Stepwise changes to a minibinder against a bacterial putative nickel-responsive regulator

The binder covers the face of a β-sheet on its target, a putative nickel-responsive regulator from a bacterium. The surface is largely hydrophobic, bordered by histidines and arginines, and reaches into neighbouring loops. The 78-residue binder meets it with strands, loops and helices. All complexes described here are computer models, and every outcome is predicted from them, not measured.

Target sequence: MSKLRFGVSVDKELLDVFDRVMKEKGYDNRSEYLRDLMRREVVDHTWDTEEQEVIGVAVYVYEHDKREVNDRILEHAHSHHDLVISTLHIHMDKKNCLEICVLRGKAGLVRRVGERIVAEKGVKFGRFIPATTGRDVV

Starting binder sequence: MRRRRRRVRLELADDLTIELDEDGNLTFRIGDVEIRGRAEIRGRISFEELREGLRDVFSEEDLEAFIRRLRKIRARNQ

This is the structural model for those sequences.
Amino acid sequence: MSKLRFGVSVDKELLDVFDRVMKEKGYDNRSEYLRDLMRREVVDHTWDTEEQEVIGVAVYVYEHDKREVNDRILEHAHSHHDLVISTLHIHMDKKNCLEICVLRGKAGLVRRVGERIVAEKGVKFGRFIPATTGRDVV
Amino acid sequence: MRRRRRRVRLELADDLTIELDEDGNLTFRIGDVEIRGRAEIRGRISFEELREGLRDVFSEEDLEAFIRRLRKIRARNQ
């Protein structure tokens, strides 16, 4: 019904790659592709009803001169302490820190927290990895 | 044997890998992006908790090799 317009600032290199992916997948314009990505994310998030215990891994890189980014990430992890079973923080060089955060718990919550962490402002590259089990367990 | 000591590689997804060699050089790859650096471990870490968290994600061989490298890096940065 009502439509809103908005704009975003995007790194040129990222946008160039995005446009290639878009065309490869058969989309002719950014608005159409972006709307489909948004709908897909909303549906996936809404339909995450799995009650199964899972392991998820959030892997992300940020610049270590942005100390408040790290503090905010740690606050998210601390707020859900029973989900976070391990963190590994690695300084890679003068600019970059790599973090590996291992989460365990109900799949819906693990996904939400993991995705929130990698979406934090200041994260340069990040991905939440559902380490779903082909492995069963114990 | 010498090959096993040079580098350990964790494949977290089809297009996401972390490689770590014996000298502490780390390569992070995601898609077409590659970031390299010499790793320093900051803060406190429990390698036992890390092992427990990742044991169902990676093979035992890969995980132990990765942890062994991390232990060396931490010892050198002390």

Each mutant is built on and compared with the current lead, initially the starting binder. Target residues are identified as such, and all others belong to the binder.

(1) Changing Glu49 to Lys in the first helix gives a mutant that ranks higher. Glu49 only grazes target Ile85 and Ser86, whereas lysine packs against target Ile85. That packing may help, but simple charge attraction does not explain the result, since lysine sits near the similarly positive target Arg104. Elsewhere, Leu54 shifts from target Val102 to target Val57, and Phe66 leaves target Leu88. This mutant becomes the current lead.

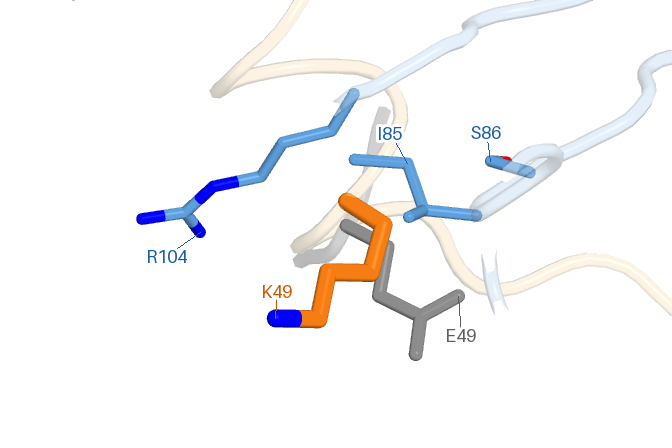
Glu49 to Lys near target Ile85, Ser86 and Arg104, with the old binder overlaid on the new pose (in close-ups, old side chains are gray, new ones orange and target residues blue). The close-ups each come from a single predicted structure, whose polar contacts are dashed; the text counts only contacts that most of the models share.

(2) With Arg42 to Leu, Glu52 to Gln and Asp56 to Leu, the predicted effect is negative. Loop residue 42 loses its backbone hydrogen bond to target His89. In the first helix, residue 52 gives up its salt bridge to target Arg104 and its packing on target Ile55. Residue 56 trades a hydrogen bond to target Arg39 and contact with target Thr132 and Thr133 for packing on target Ile55. The polar losses are plausible causes, though none is isolated.

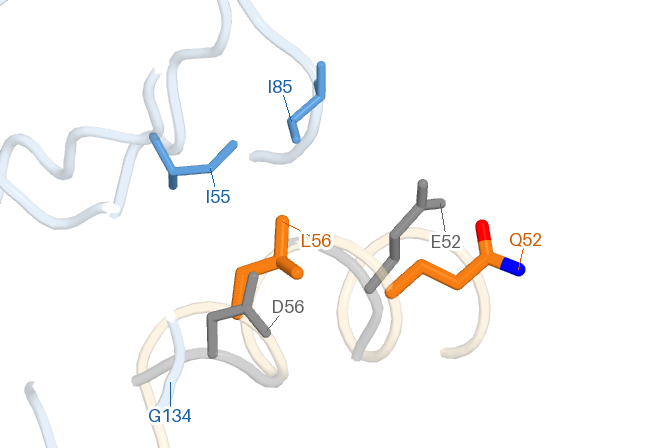
Asp56 to Leu and Glu52 to Gln with target Ile55, Ile85 and Gly134, the old binder overlaid on the new pose.

(3) Ile35 to Arg, in the fourth strand, is predicted to bind more weakly. Isoleucine rests against target Met92, Asn96 and Phe125, while arginine merely brushes the methionine and phenylalanine. A long, charged side chain appears to suit this mostly nonpolar patch poorly, even though Leu16 and Ile18 gain contacts elsewhere.

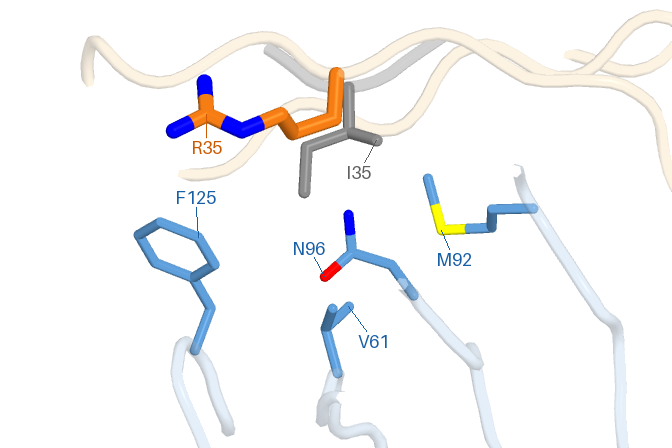
Ile35 to Arg beside target Val61, Met92, Asn96 and Phe125.

(4) Ile30 to Phe, in the third strand, leaves the ranking essentially unchanged. The ring keeps isoleucine's contacts with target Phe125 and Arg127 and adds target Gly126. The site seems to accommodate either hydrophobic residue, and the change is not retained at this point.

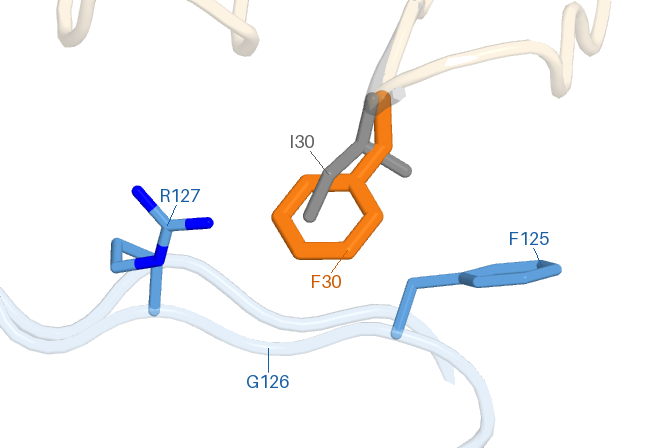
Ile30 to Phe against target Phe125, Gly126 and Arg127.

(5) A mutant combining Leu16 to Met, Arg38 to Gly and Lys49 to Leu ranks far lower. In the second strand, Met16 keeps target Arg127 and adds target Val59, and Leu49 still packs on target Ile85. Gly38, in the fourth strand, loses the backbone hydrogen bond to target Met92. Glycine's flexibility could loosen the strand, but its share of the decline is unknown.

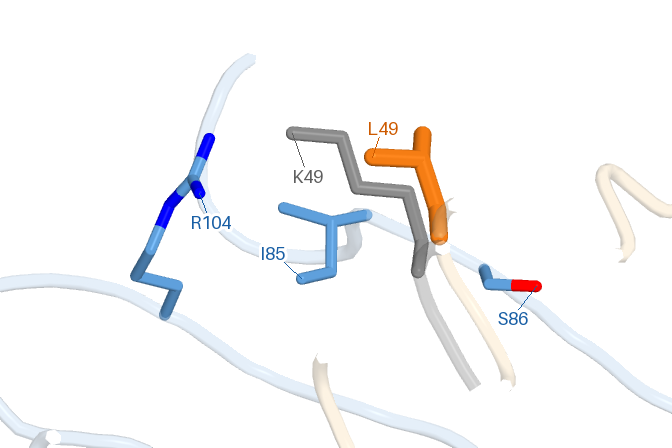
Lys49 to Leu near target Ile85, Ser86 and Arg104.

(6) For Ile45 to Tyr, Leu50 to Val and Leu54 to Glu, the predicted effect is strongly negative. Loop residue Ile45 originally packs on target Leu88, while in the first helix Leu50 lightly touches the sheet and Leu54 packs on target Val57. The mutant cannot be placed reliably, so its contacts are unknown. Putting a charge against valine is one possible cost.

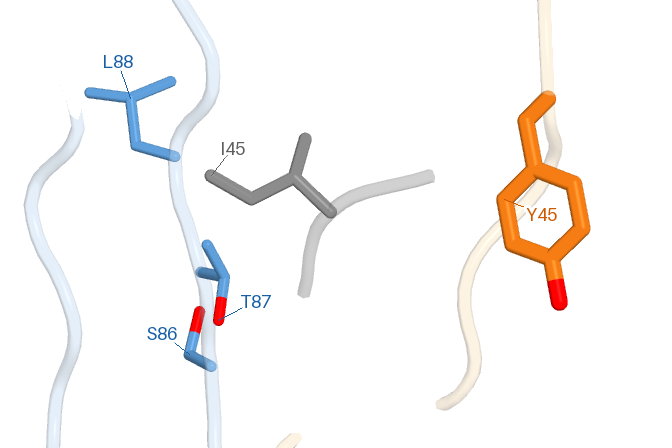
Ile45 to Tyr by target Ser86, Thr87 and Leu88, with the mutant overlaid on the earlier design's pose.

(7) Together, Leu12 to Phe, Ile30 to Phe and Asp56 to Asn are predicted to tighten binding. In the first strand, Leu12 packs only on target Ile129, whereas phenylalanine also reaches target Val59 and Ile100. Phe30 again adds target Gly126, and Asn56 loses the hydrogen bond to target Arg39, keeping only faint contacts. Leu16 gains target Val59 and Ile18 gains target Leu98. Fuller hydrophobic coverage is a likely explanation, although this mutant alone cannot apportion credit. All three changes enter the current lead.

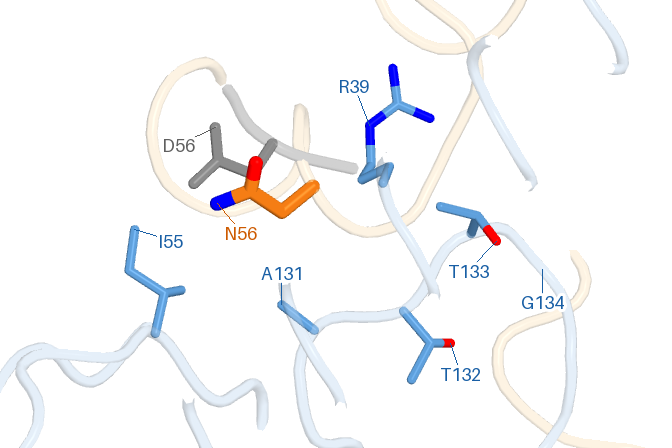
Asp56 to Asn among target Arg39, Ile55, Ala131, Thr132, Thr133 and Gly134.

(8) The predicted effect of Asn56 to Leu is neutral. Leucine replaces asparagine's glancing contacts with packing on target Thr132 and Thr133, while binder Val57 loses target Ala131. The gain and loss may offset each other, and Asn56 stays.

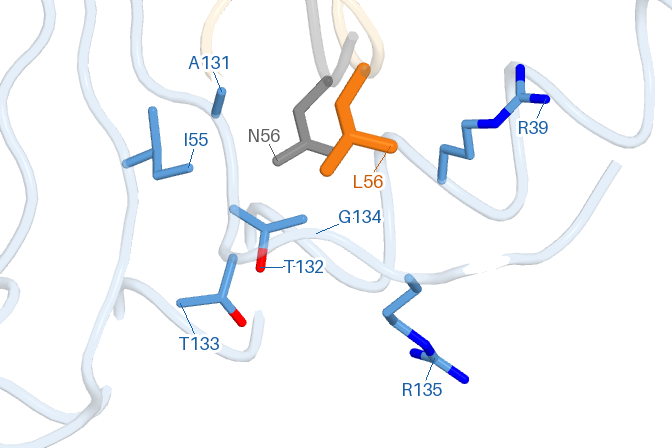
Asn56 to Leu near target Arg39, Ile55 and the stretch from Ala131 to Arg135.

(9) Reverting Phe12 to Leu ranks lower. Leucine retains target Val59 and Ile129 but no longer reaches target Ile100, and Ile18 loses target Leu98. This single change shows that Phe12 contributes to the current lead, probably because its larger ring fills the hydrophobic site more completely.

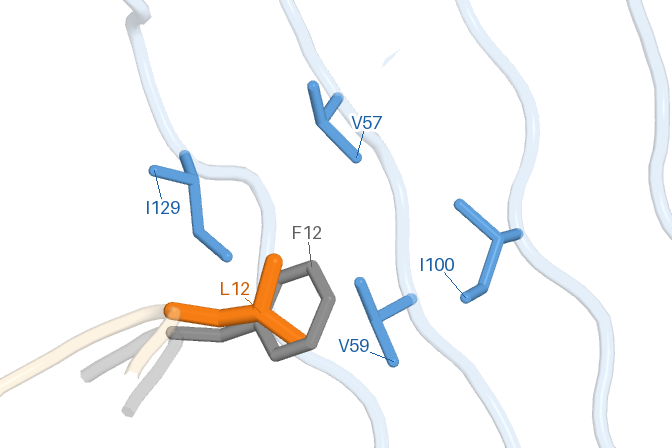
Phe12 to Leu over target Val57, Val59, Ile100 and Ile129.

(10) On its own, Arg42 to Leu ranks about level with the current lead. Leucine preserves both the backbone hydrogen bond to target His89 and the packing on target His89 and His91. Arginine's charge thus seems dispensable, which suggests that the decline in mutant 2 involved its other changes. Arg42 is kept.

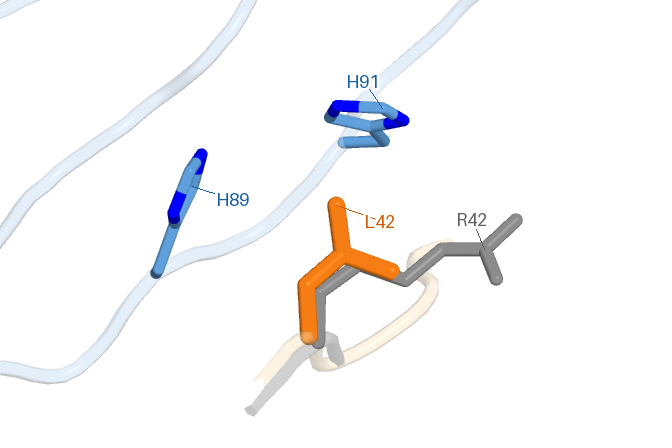
Arg42 to Leu beside target His89 and His91.

(11) The combination of Ala39 to Leu, Ile41 to Pro and Glu52 to Lys is predicted to bind much more weakly. Beforehand, Ala39 skims target Ile90 and His91, Ile41 packs on target Leu88, and Glu52 pairs with target Arg104. No dependable pose emerges for the mutant. Proline could distort the loop that bonds to the target's strand, and lysine could repel the arginine, but both explanations are conjecture.

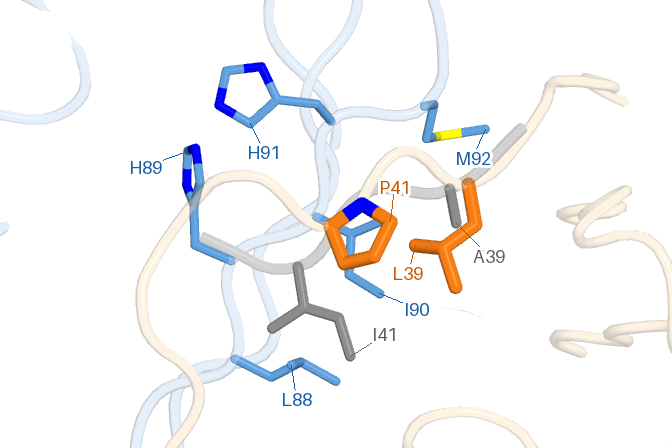
Ala39 to Leu and Ile41 to Pro along target Leu88 to Met92.

(12) Val57 to Ile, in the binder's first helix, makes no appreciable difference to the ranking. The slightly larger side chain keeps target Ala131 and also reaches target Val57. The added contact brings no evident benefit, so valine remains.

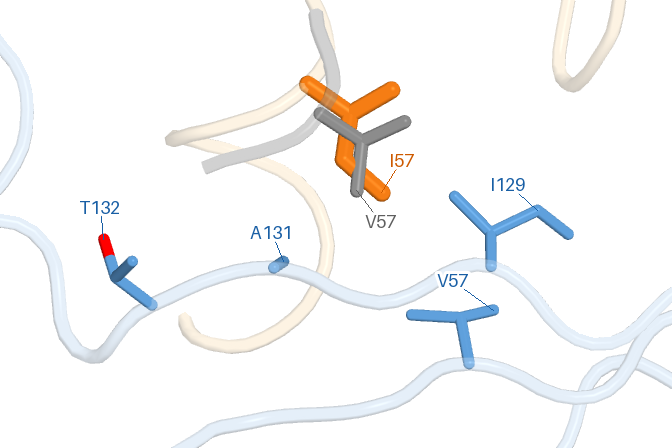
Binder Val57 to Ile near target Val57, Ile129, Ala131 and Thr132.

(13) With Ser46 to Asp, predicted binding stays much the same. Either residue at this loop position hydrogen-bonds through its backbone to target Ser86, which plausibly explains the tolerance. The current lead keeps serine.

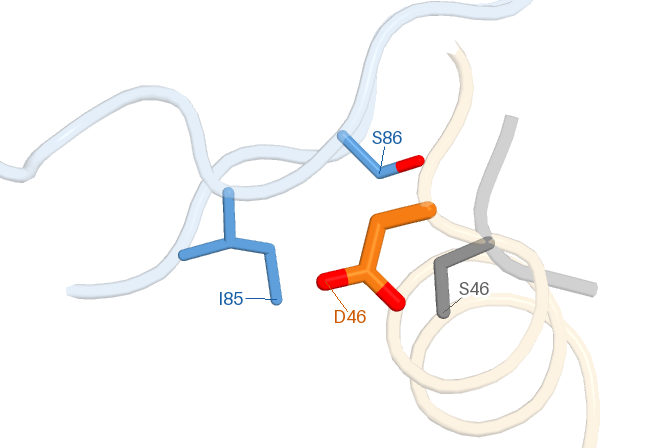
Ser46 to Asp next to target Ile85 and Ser86.

(14) Glu40 to Arg has a neutral predicted effect. The backbone hydrogen bond between this loop residue and target His91 survives the charge reversal, suggesting that the main chain does the work. The change is not adopted.

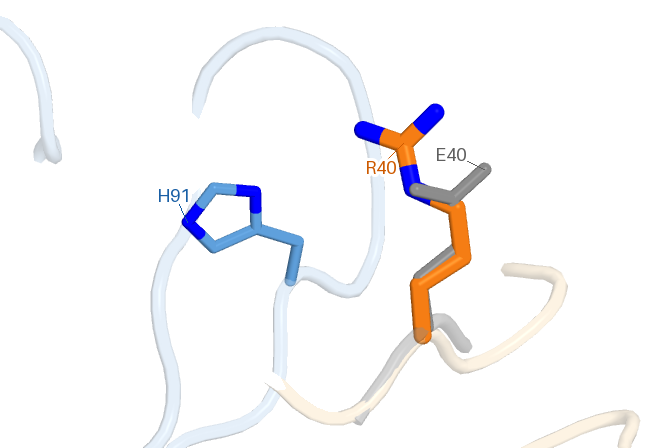
Glu40 to Arg beside target His91.

(15) Glu40 to Tyr ranks on a par with the current lead. Tyrosine preserves the same backbone bond and adds packing on target His91. Acidic, basic and aromatic residues all appear acceptable here, and Glu40 stays.

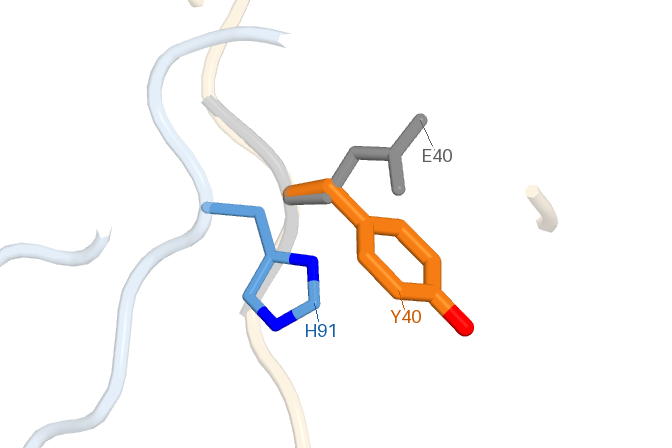
Glu40 to Tyr at target His91, with the old binder overlaid on the new pose.

(16) Changing Ser46 to Asn leaves predicted binding about where it was. The backbone bond to target Ser86 persists, as it does with aspartate, although binder Val57 loses target Ala131. Serine is again retained.

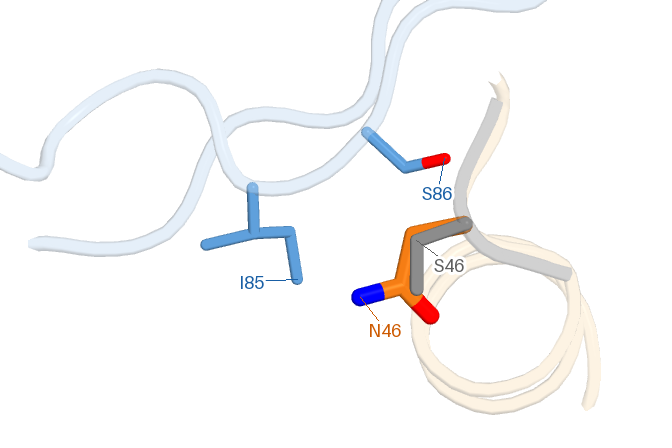
Ser46 to Asn next to target Ile85 and Ser86.

(17) Met1 to Gln, Arg38 to Lys and Asn56 to Leu jointly rank far lower. Residue 1 has no stable target contact in either form. Lys38 forms a backbone hydrogen bond to target Met92, which Arg38 only grazes in the current lead, and Leu56 packs on target Arg39, Val43, Thr132 and Val137. Meanwhile, Phe12 loses target Ile100 and Ile35 loses target Asn96. Leu56 alone is neutral, and these contacts do not readily explain so large a drop.

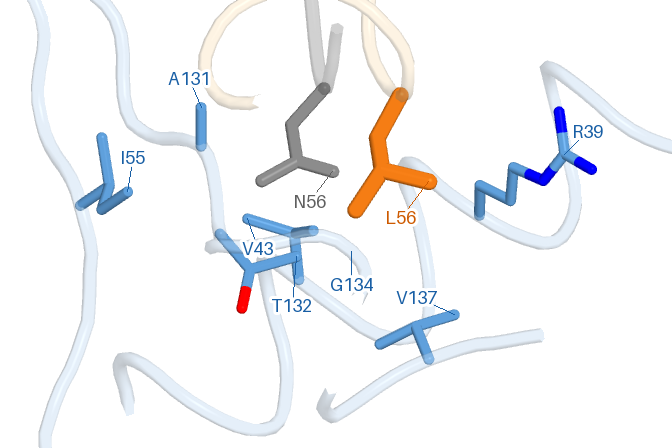
Asn56 to Leu among target Arg39, Val43, Ile55, Ala131, Thr132, Gly134 and Val137.

(18) When Phe12 to Trp is combined with Phe58 to Ser and Glu61 to Ala, predicted binding is much weaker, and the pose is too uncertain to assign contacts. Of the original residues, only Phe12 steadily touches the target. Tryptophan may be too bulky for its site, or the other changes, in a loop and the second helix, may disturb the binder's own fold.

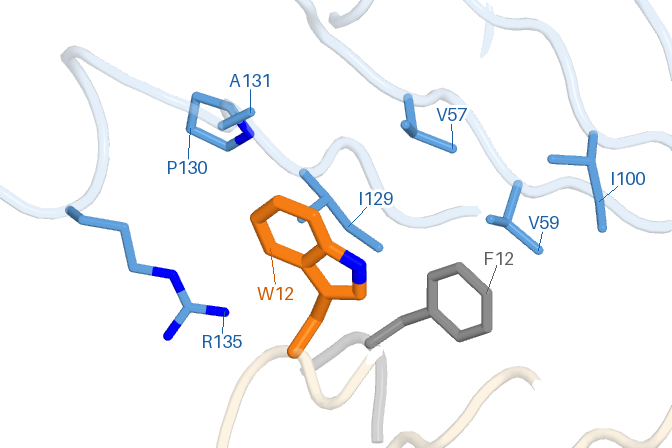
Phe12 to Trp near target Val57, Val59, Ile100, Ile129, Pro130, Ala131 and Arg135.

(19) The predicted effect of Phe12 to Leu, Arg42 to Gln and Lys49 to His is strongly negative. Leu12 again falls short of target Ile100. Gln42 keeps its backbone bond to target His89 but stops packing on it, and gains a hydrogen bond to target His91. His49 still packs on target Ile85 and adds a hydrogen bond to its backbone. Losing Phe12 probably contributes, as in mutant 9, and the new polar contacts do not rescue the mutant.

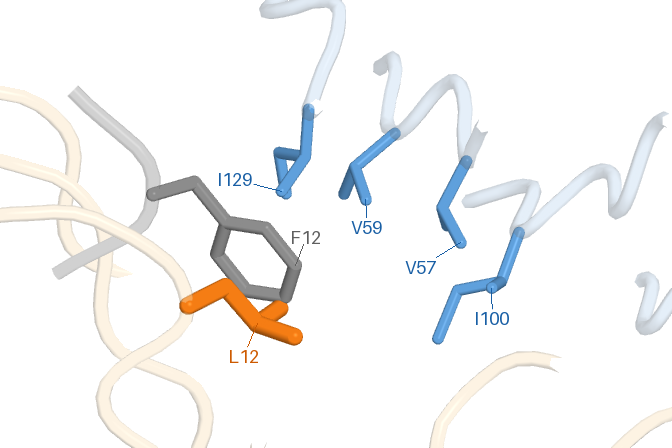
Phe12 to Leu over target Val57, Val59, Ile100 and Ile129.

The best design overall is mutant 7, which carries Leu12 to Phe, Ile30 to Phe, Glu49 to Lys and Asp56 to Asn. It ranks far higher than the starting binder, and its interface is modelled with confidence.

Final binder sequence: MRRRRRRVRLEFADDLTIELDEDGNLTFRFGDVEIRGRAEIRGRISFEKLREGLRNVFSEEDLEAFIRRLRKIRARNQ

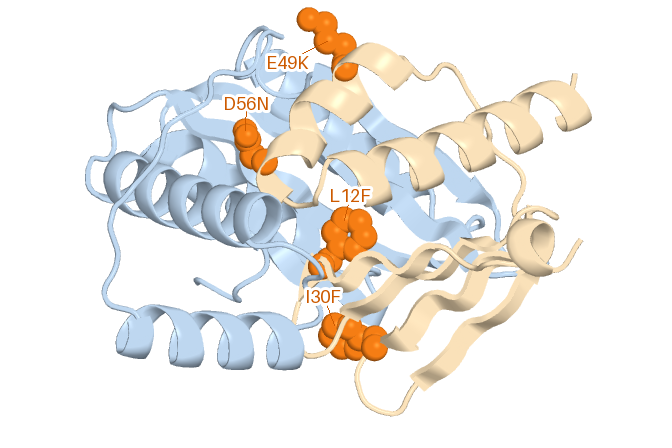
The final complex, with the target pale blue, the binder pale orange and side chains that differ from the start shown as orange spheres.

For this target, the predictions favor broad hydrophobic coverage of the sheet. Position 12 prefers phenylalanine to leucine, spanning target Val59, Ile100 and Ile129, and position 35 prefers isoleucine to arginine against target Met92 and Phe125. Leu16, Ile18, Leu26, Phe28 and Phe30 extend this layer, with isoleucine also acceptable at position 30. Ile41, Ile45 and Leu70 cover target Leu88, and Leu54 covers target Val57, although none is tested alone.

At the margins, the predictions favor lysine over glutamate at position 49, beside target Ile85. The best design also keeps salt bridges from Asp15 to target Arg127 and from Glu52 to target Arg104. Positions 40, 42 and 46 bond through their backbones to target His91, His89 and Ser86, respectively, and tolerate every single change tried. The models argue against shrinking Phe12 to leucine or placing arginine at position 35. More tentatively, since the evidence comes from combined changes, they discourage removing Glu52, putting a charge at position 54, and introducing glycine at 38 or proline at 41.